Substitutions on a Minibinder for a MarR-Family Regulator

A tryptophan, the only one in the site, stood among isoleucines and alanines on the helical surface examined here, a broad aromatic face with charged and polar residues not far away. The target that carried it was a MarR family winged helix-turn-helix transcriptional regulator from Thermodesulfobacteriota, one of a family best known for binding DNA. The binder was a small protein of four helices. All structures and all effects on binding described below were calculated by a structure prediction model, and none was measured in a laboratory, so whether any of these designs truly binds remained unknown.

Target sequence: MLNNTLAARLKASGIDMTSEQWGAIIILLNEGAMSQGHLGERLHLEKSSVSRLTNGLEKRGWIERTKDSKDSRQRLVEPTPKALETAEQCAIIARSIHEEAQLGMNESEMIASRSLLTKIIKNLEGASK

Starting binder sequence: SPHYSPEDIAIVLDGLKWYLATPDGPQMIANYVFNSPRPVGRLLLAVFDRFERLAREEGFPKVAEFAREQAREIRELMAEQ

In the starting model, the binder's helix 1 ran along a largely nonpolar strip of the target that included Ile26, Ile27, Leu117, Ile121 and Leu124. Its Asp14 formed a salt bridge with target Arg42. Helix 2 lay near target Trp22, helix 3 against Leu116 and Ile120, and helix 4 near Ala101, Met105 and Glu109. Each candidate below carried one or two substitutions and was compared with the running best, which at first was the starting design.

The first candidate combined Lys62 to Glu and Val63 to Asp, neighbors at the start of helix 4. Following these substitutions, the binder was predicted to bind the target far more weakly, and the starting design remained the running best. Lys62 had packed on target Gly104 and Glu109, and Val63 on Glu109 and Ser113. The altered binder had no reliably predicted placement, so its new contacts could not be read. Glu62 would have put like charges near each other at Glu109, a possible cause, though the pair did not show which substitution mattered more.

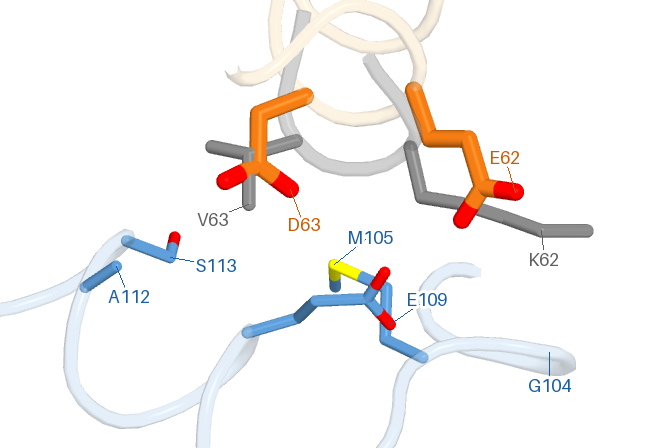
Lys62 to Glu and Val63 to Asp laid onto the earlier design's pose, with the old side chains in gray, the new ones in orange, and target residues Gly104, Met105, Glu109, Ala112 and Ser113 in blue. The close-ups each come from a single predicted structure, whose polar contacts are dashed; the text counts only contacts that most of the models share.

The next candidate joined Leu16 to Asn, in helix 1, with Pro26 to Asp, in helix 2. For this variant, predicted affinity for the target was far lower than that of the running best, which was kept. Leu16 had rested on target Ile121, while Pro26 had made only slight contact with Leu2 and His98. The model gave no dependable position for the variant. A polar asparagine was probably a poor partner for Ile121, but the share owed to Asp26 stayed unresolved.

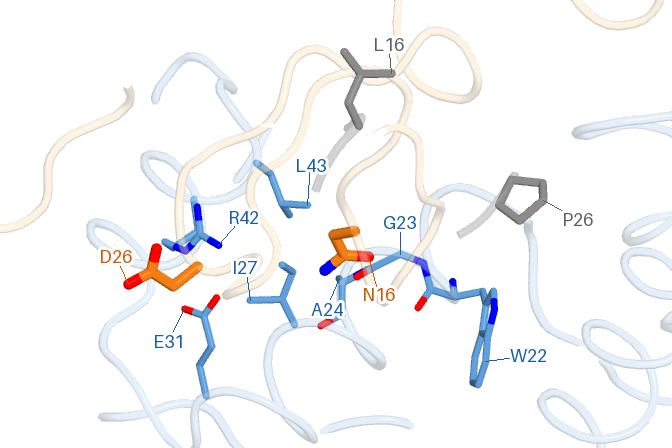
Leu16 to Asn and Pro26 to Asp laid onto the earlier design's pose, near target residues Trp22, Gly23, Ala24, Ile27, Glu31, Arg42 and Leu43.

A single substitution followed in helix 3, Val47 to Leu. With it, the modelled association of the binder with the target seemed to deteriorate greatly, and the running best was again unchanged. Val47 had packed on target Ile120. Leucine is also nonpolar but slightly larger, so the extra bulk may have been hard to accommodate. That remained an inference, because the predicted complex was too uncertain to show what Leu47 touched.

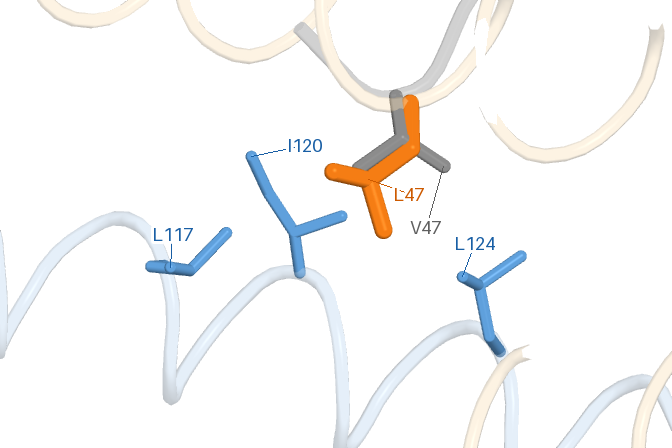
Val47 to Leu, near target residues Leu117, Ile120 and Leu124.

Asp24 to Val altered the start of helix 2. Computed against the running best, the substitution was positive for binding, and this candidate became the new running best. Asp24 had lain against target Trp22 and Ile26; Val24 packed on Trp22, Ala91 and Ala94. A nonpolar side chain probably suited these neighbors better than a charged one. The gain came even though the hydrogen bond from the binder's Tyr32 to the backbone of target Arg42 was no longer seen.

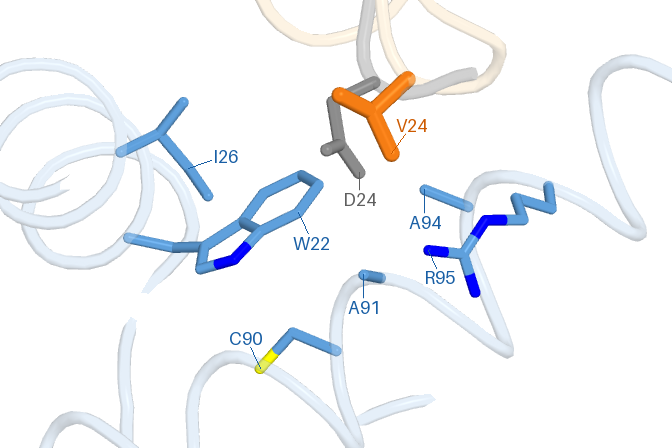
Asp24 to Val, near target residues Trp22, Ile26, Cys90, Ala91, Ala94 and Arg95.

The candidate after it carried Ile9 to Tyr in helix 1 and Glu69 to Arg in helix 4. Following these substitutions, the binder was predicted to bind the target more strongly, and it became the running best. Tyr9 packed on the same target residues as Ile9 had, Leu124 and Ser128. Glu69 had made no lasting contact, whereas Arg69 formed a hydrogen bond to the backbone of target Ala101. That new bond may have helped, but with two substitutions made together, neither could be credited alone.

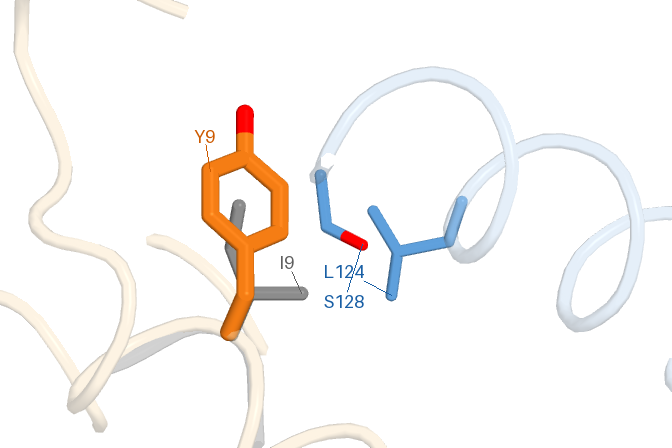
Ile9 to Tyr, near target residues Leu124 and Ser128.

Two residues of helix 1 then changed together, Leu16 to Glu and Trp18 to Glu. For this variant, computed affinity for the target was far lower than that of the running best, which was retained. Leu16 had packed on target Ile121, and Trp18 on Ile26, Ile27 and Asn30. The altered complex could not be placed with confidence. Two acidic side chains had been set where nonpolar ones met mostly nonpolar target residues, a likely reason for the loss.

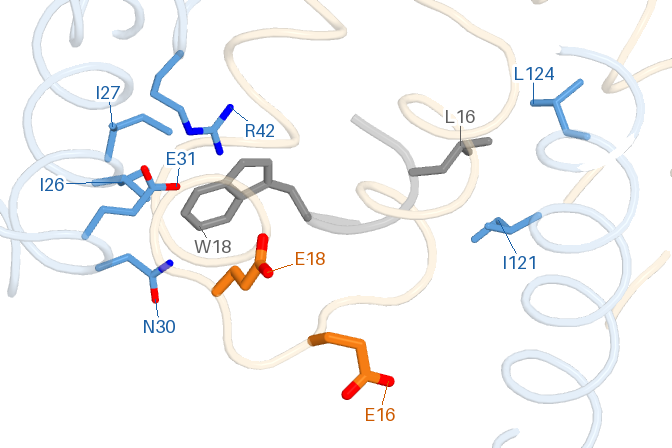
Leu16 to Glu and Trp18 to Glu laid onto the earlier design's pose, near target residues Ile26, Ile27, Asn30, Glu31, Arg42, Ile121 and Leu124.

Tyr32 to Asn, in helix 2, was paired with a second use of Val47 to Leu. With both in place, the predicted association of the binder with the target seemed to deteriorate, and the running best stood. Tyr32 had packed on target His44, which the smaller Asn32 only grazed. Leu47 touched Ile120 as well as the Leu124 that Val47 had met, while the binder's Arg50 lost its packing on Ile120. Loss of the aromatic ring at position 32 may have contributed, though the pair left the two effects entangled.

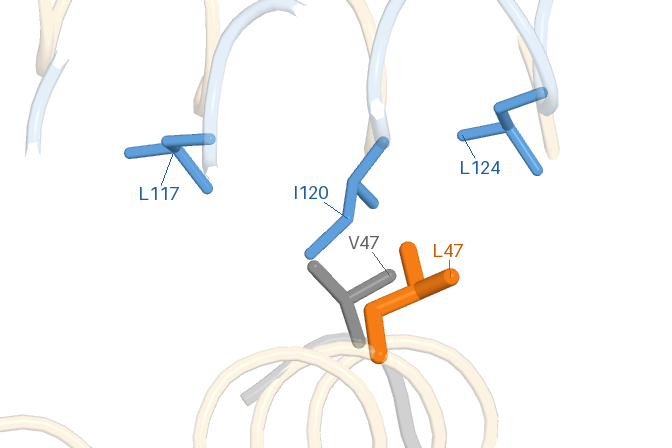
Val47 to Leu, from the candidate that also carried Tyr32 to Asn, near target residues Leu117, Ile120 and Leu124.

Tyr4 to Phe removed a hydroxyl group from the loop ahead of helix 1. Computed against the running best, it was flat for binding, and the running best was not replaced. Neither Tyr4 nor Phe4 made a steady contact with the target, which fitted the small effect. Elsewhere, packing on target Met105 passed from the binder's Phe66 to its Lys62.

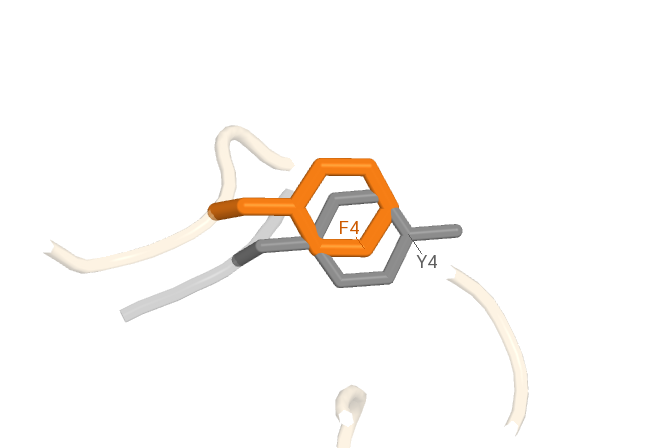
Tyr4 to Phe, with no target residue close enough to be drawn.

Two loop positions were substituted next, Pro23 to Asn and Phe60 to Lys. Following these substitutions, the binder was predicted to bind the target more weakly, so the running best was kept. Both new side chains still reached the old partners, Asn23 on target Arg95 and Lys60 on Ala112. However, the binder's Gln27 lost its hydrogen bond to target Asn3 and its packing on Trp22, and Trp18 no longer packed on Asn30. Exchanging nonpolar side chains for polar or charged ones may have been unfavorable, but the contributions could not be separated.

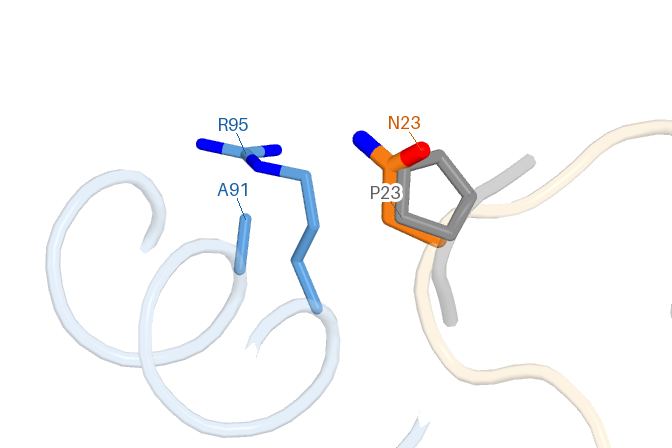
Pro23 to Asn, from the candidate that also carried Phe60 to Lys, near target residues Ala91 and Arg95.

Another candidate held Leu13 to Ala and Leu20 to Met, both in helix 1. For this variant, modelled affinity for the target was lower than that of the running best, which went forward unaltered. Leu13 had packed on target Ile121, Leu124 and Glu125, but Ala13 kept only Leu124. Met20 still packed on Arg114 and Leu117, and its backbone hydrogen bond to Arg114 survived, but contacts with Thr118 and Ile121 were gone. The small size of alanine offered a likely partial explanation; the effect of Met20 alone was not tested.

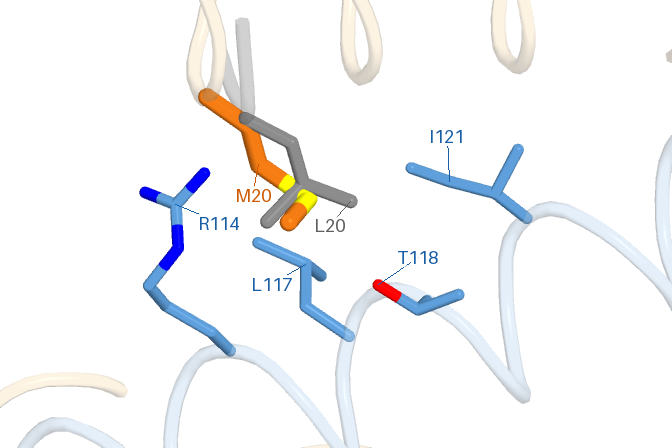
Leu20 to Met, from the candidate that also carried Leu13 to Ala, near target residues Arg114, Leu117, Thr118 and Ile121.

Ile11 to Arg was tried alone on helix 1. With it, the predicted association of the binder with the target seemed to deteriorate, and the running best held its place. Both Ile11 and Arg11 packed on target His44, so that contact did not explain the drop. A charged side chain may simply have been less suitable here than a nonpolar one. Hydrogen bonds from the binder's Arg69 to the Ala101 backbone and from its Glu80 to Asn4 also disappeared.

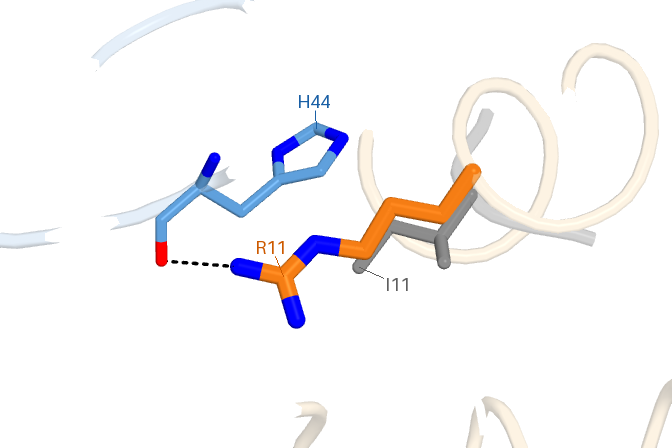
Ile11 to Arg, near target residue His44.

Tyr9 to Arg and Ile11 to Glu came together on the same helix. Computed against the running best, the pair was strongly negative for binding, and it was not carried forward. Tyr9 had packed on target Leu124 and Ser128, whereas Arg9 made only fleeting contact there. Glu11 had no steady partner in place of Ile11's contact with His44. The salt bridge between the binder's Asp14 and target Arg42 was also lost. Replacing two uncharged side chains with charged ones probably weakened the fit, without showing which did more.

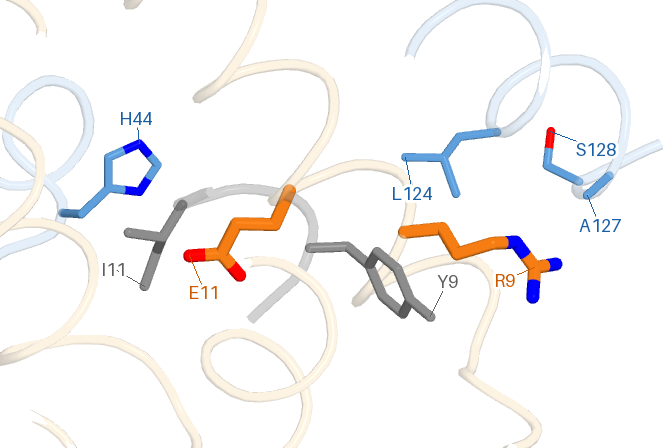
Tyr9 to Arg and Ile11 to Glu, near target residues His44, Leu124, Ala127 and Ser128.

Asn35 to Lys, in helix 2, was joined by Val63 to Lys, in helix 4. Following these substitutions, the binder was predicted to bind the target far more weakly, and the running best stayed as it was. Asn35 had only brushed target Glu20, while Val63 had packed on Glu109 and Ser113. No trustworthy arrangement emerged for the variant. Lysine's charge could in principle have attracted Glu109, yet exchanging a nonpolar side chain for a charged one may have cost more.

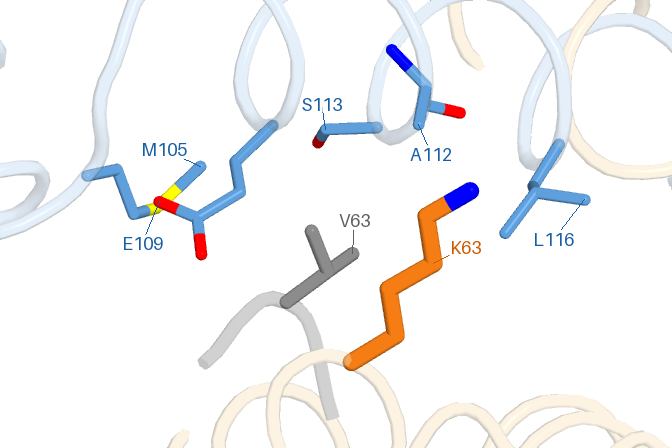
Val63 to Lys, from the candidate that also carried Asn35 to Lys, laid onto the earlier design's pose near target residues Met105, Glu109, Ala112, Ser113 and Leu116.

In helix 3, Phe51 to Leu exchanged an aromatic side chain for a smaller nonpolar one. For this variant, predicted affinity for the target was similar to that of the running best, which was retained. Phe51 had packed on target Ser113, Leu116, Leu117 and Ile120; Leu51 kept Leu116 and Ile120. Its nonpolar character may have been enough to offset the narrower contact.

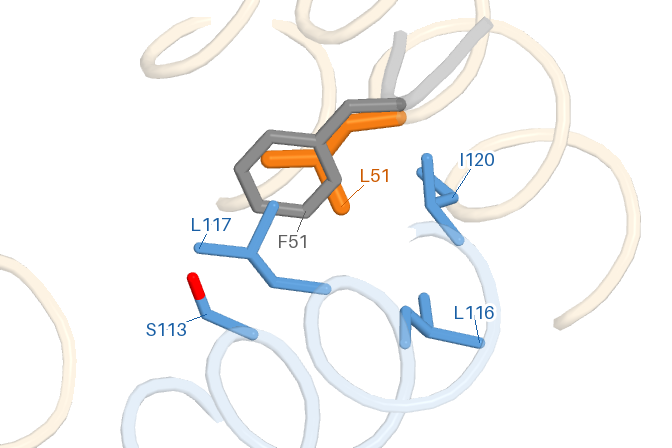
Phe51 to Leu, near target residues Ser113, Leu116, Leu117 and Ile120.

Glu7 to Arg, in helix 1, and Asn31 to Glu, in helix 2, formed the following pair. With both, the modelled association of the binder with the target seemed to improve, and this candidate became the running best. Arg7 only skimmed target His44, where Glu7 had made no steady contact. Asn31 had formed a hydrogen bond to the backbone of Ser19, which Glu31 gave up for glancing contacts with Asn3, Ser19, Glu20 and Gly23. Elsewhere, the binder's Gln27 gained packing on Ile26 and Tyr32 on Leu43. These contacts did not clearly account for the gain, nor did they divide it between the substitutions.

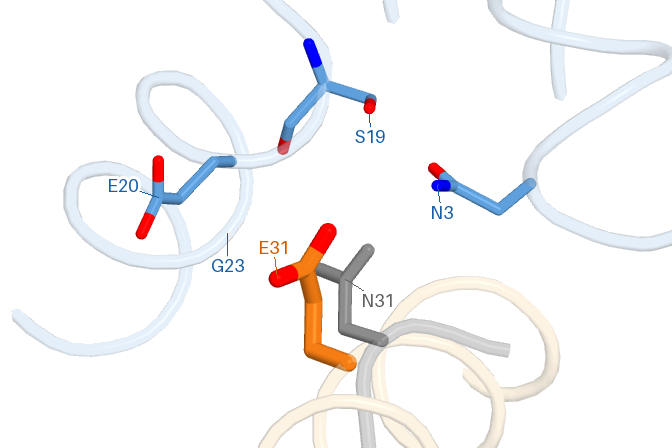
Asn31 to Glu, from the candidate that also carried Glu7 to Arg, near target residues Asn3, Ser19, Glu20 and Gly23.

Phe60 to His, in the loop before helix 4, was combined with Phe66 to Met within that helix. Computed against the running best, the pair was strongly negative for binding, and the running best was left in place. His60 still packed on target Ala112. Phe66 had packed on Ala101, Gln102 and Met105, but Met66 made only weak contact in that area. Loss of the aromatic ring at position 66 was a plausible contributor, although His60 could not be excluded.

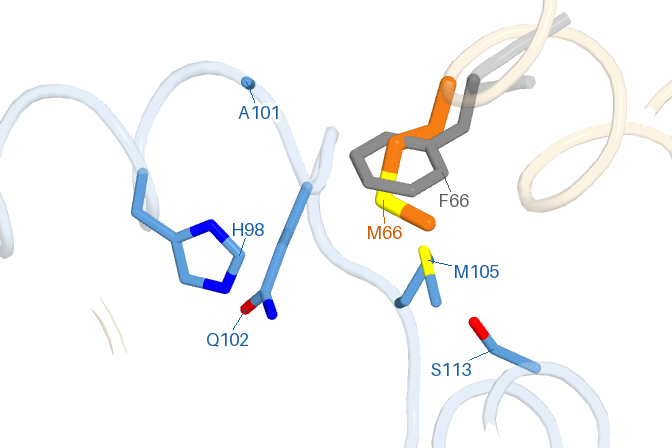
Phe66 to Met, from the candidate that also carried Phe60 to His, near target residues His98, Ala101, Gln102, Met105 and Ser113.

The overall best was therefore the candidate with Glu7 to Arg and Asn31 to Glu, built on the earlier Asp24 to Val, Ile9 to Tyr and Glu69 to Arg. Its predicted binding was far better than that of the starting design, and its interface was modelled with confidence.

Final binder sequence: SPHYSPRDYAIVLDGLKWYLATPVGPQMIAEYVFNSPRPVGRLLLAVFDRFERLAREEGFPKVAEFARRQAREIRELMAEQ

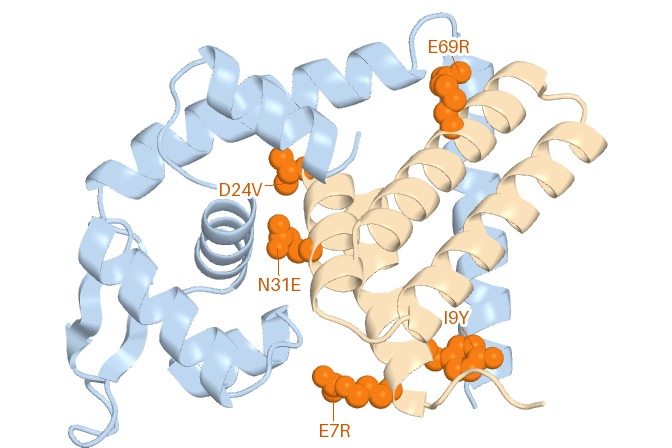
The whole final complex, with the target in pale blue, the binder in pale orange, and the side chains that differ from the starting design as orange spheres.

Taken together, the predictions favored a binder whose helix 1 presented nonpolar and aromatic side chains to this target. Leu13, Leu16 and Leu20 served the strip around Ile121 and Leu124, and Trp18 met Ile26 and Ile27. Polar or acidic replacements at position 16 accompanied large predicted losses, though always beside a second substitution. Position 11 favored isoleucine over arginine; glutamate there was tested only in a pair. Tyr9 belonged to a favorable pair, and Arg9 to a strongly unfavorable one.

The clearest single gain was a nonpolar valine at position 24, beside target Trp22. In helix 3, position 47 favored valine over the larger leucine, while position 51 accepted either phenylalanine or leucine. Around helix 4, the predictions favored keeping Val63, Phe60 and Phe66, and Lys62 near target Glu109, although every test at these positions involved paired substitutions. Polar contacts appeared useful toward the edges: Asp14 with Arg42, and Arg69 with the Ala101 backbone. The features to avoid were charges in place of nonpolar contact residues, and added bulk at position 47. The benefit of Arg7 with Glu31 remained a predicted result without a clear explanation.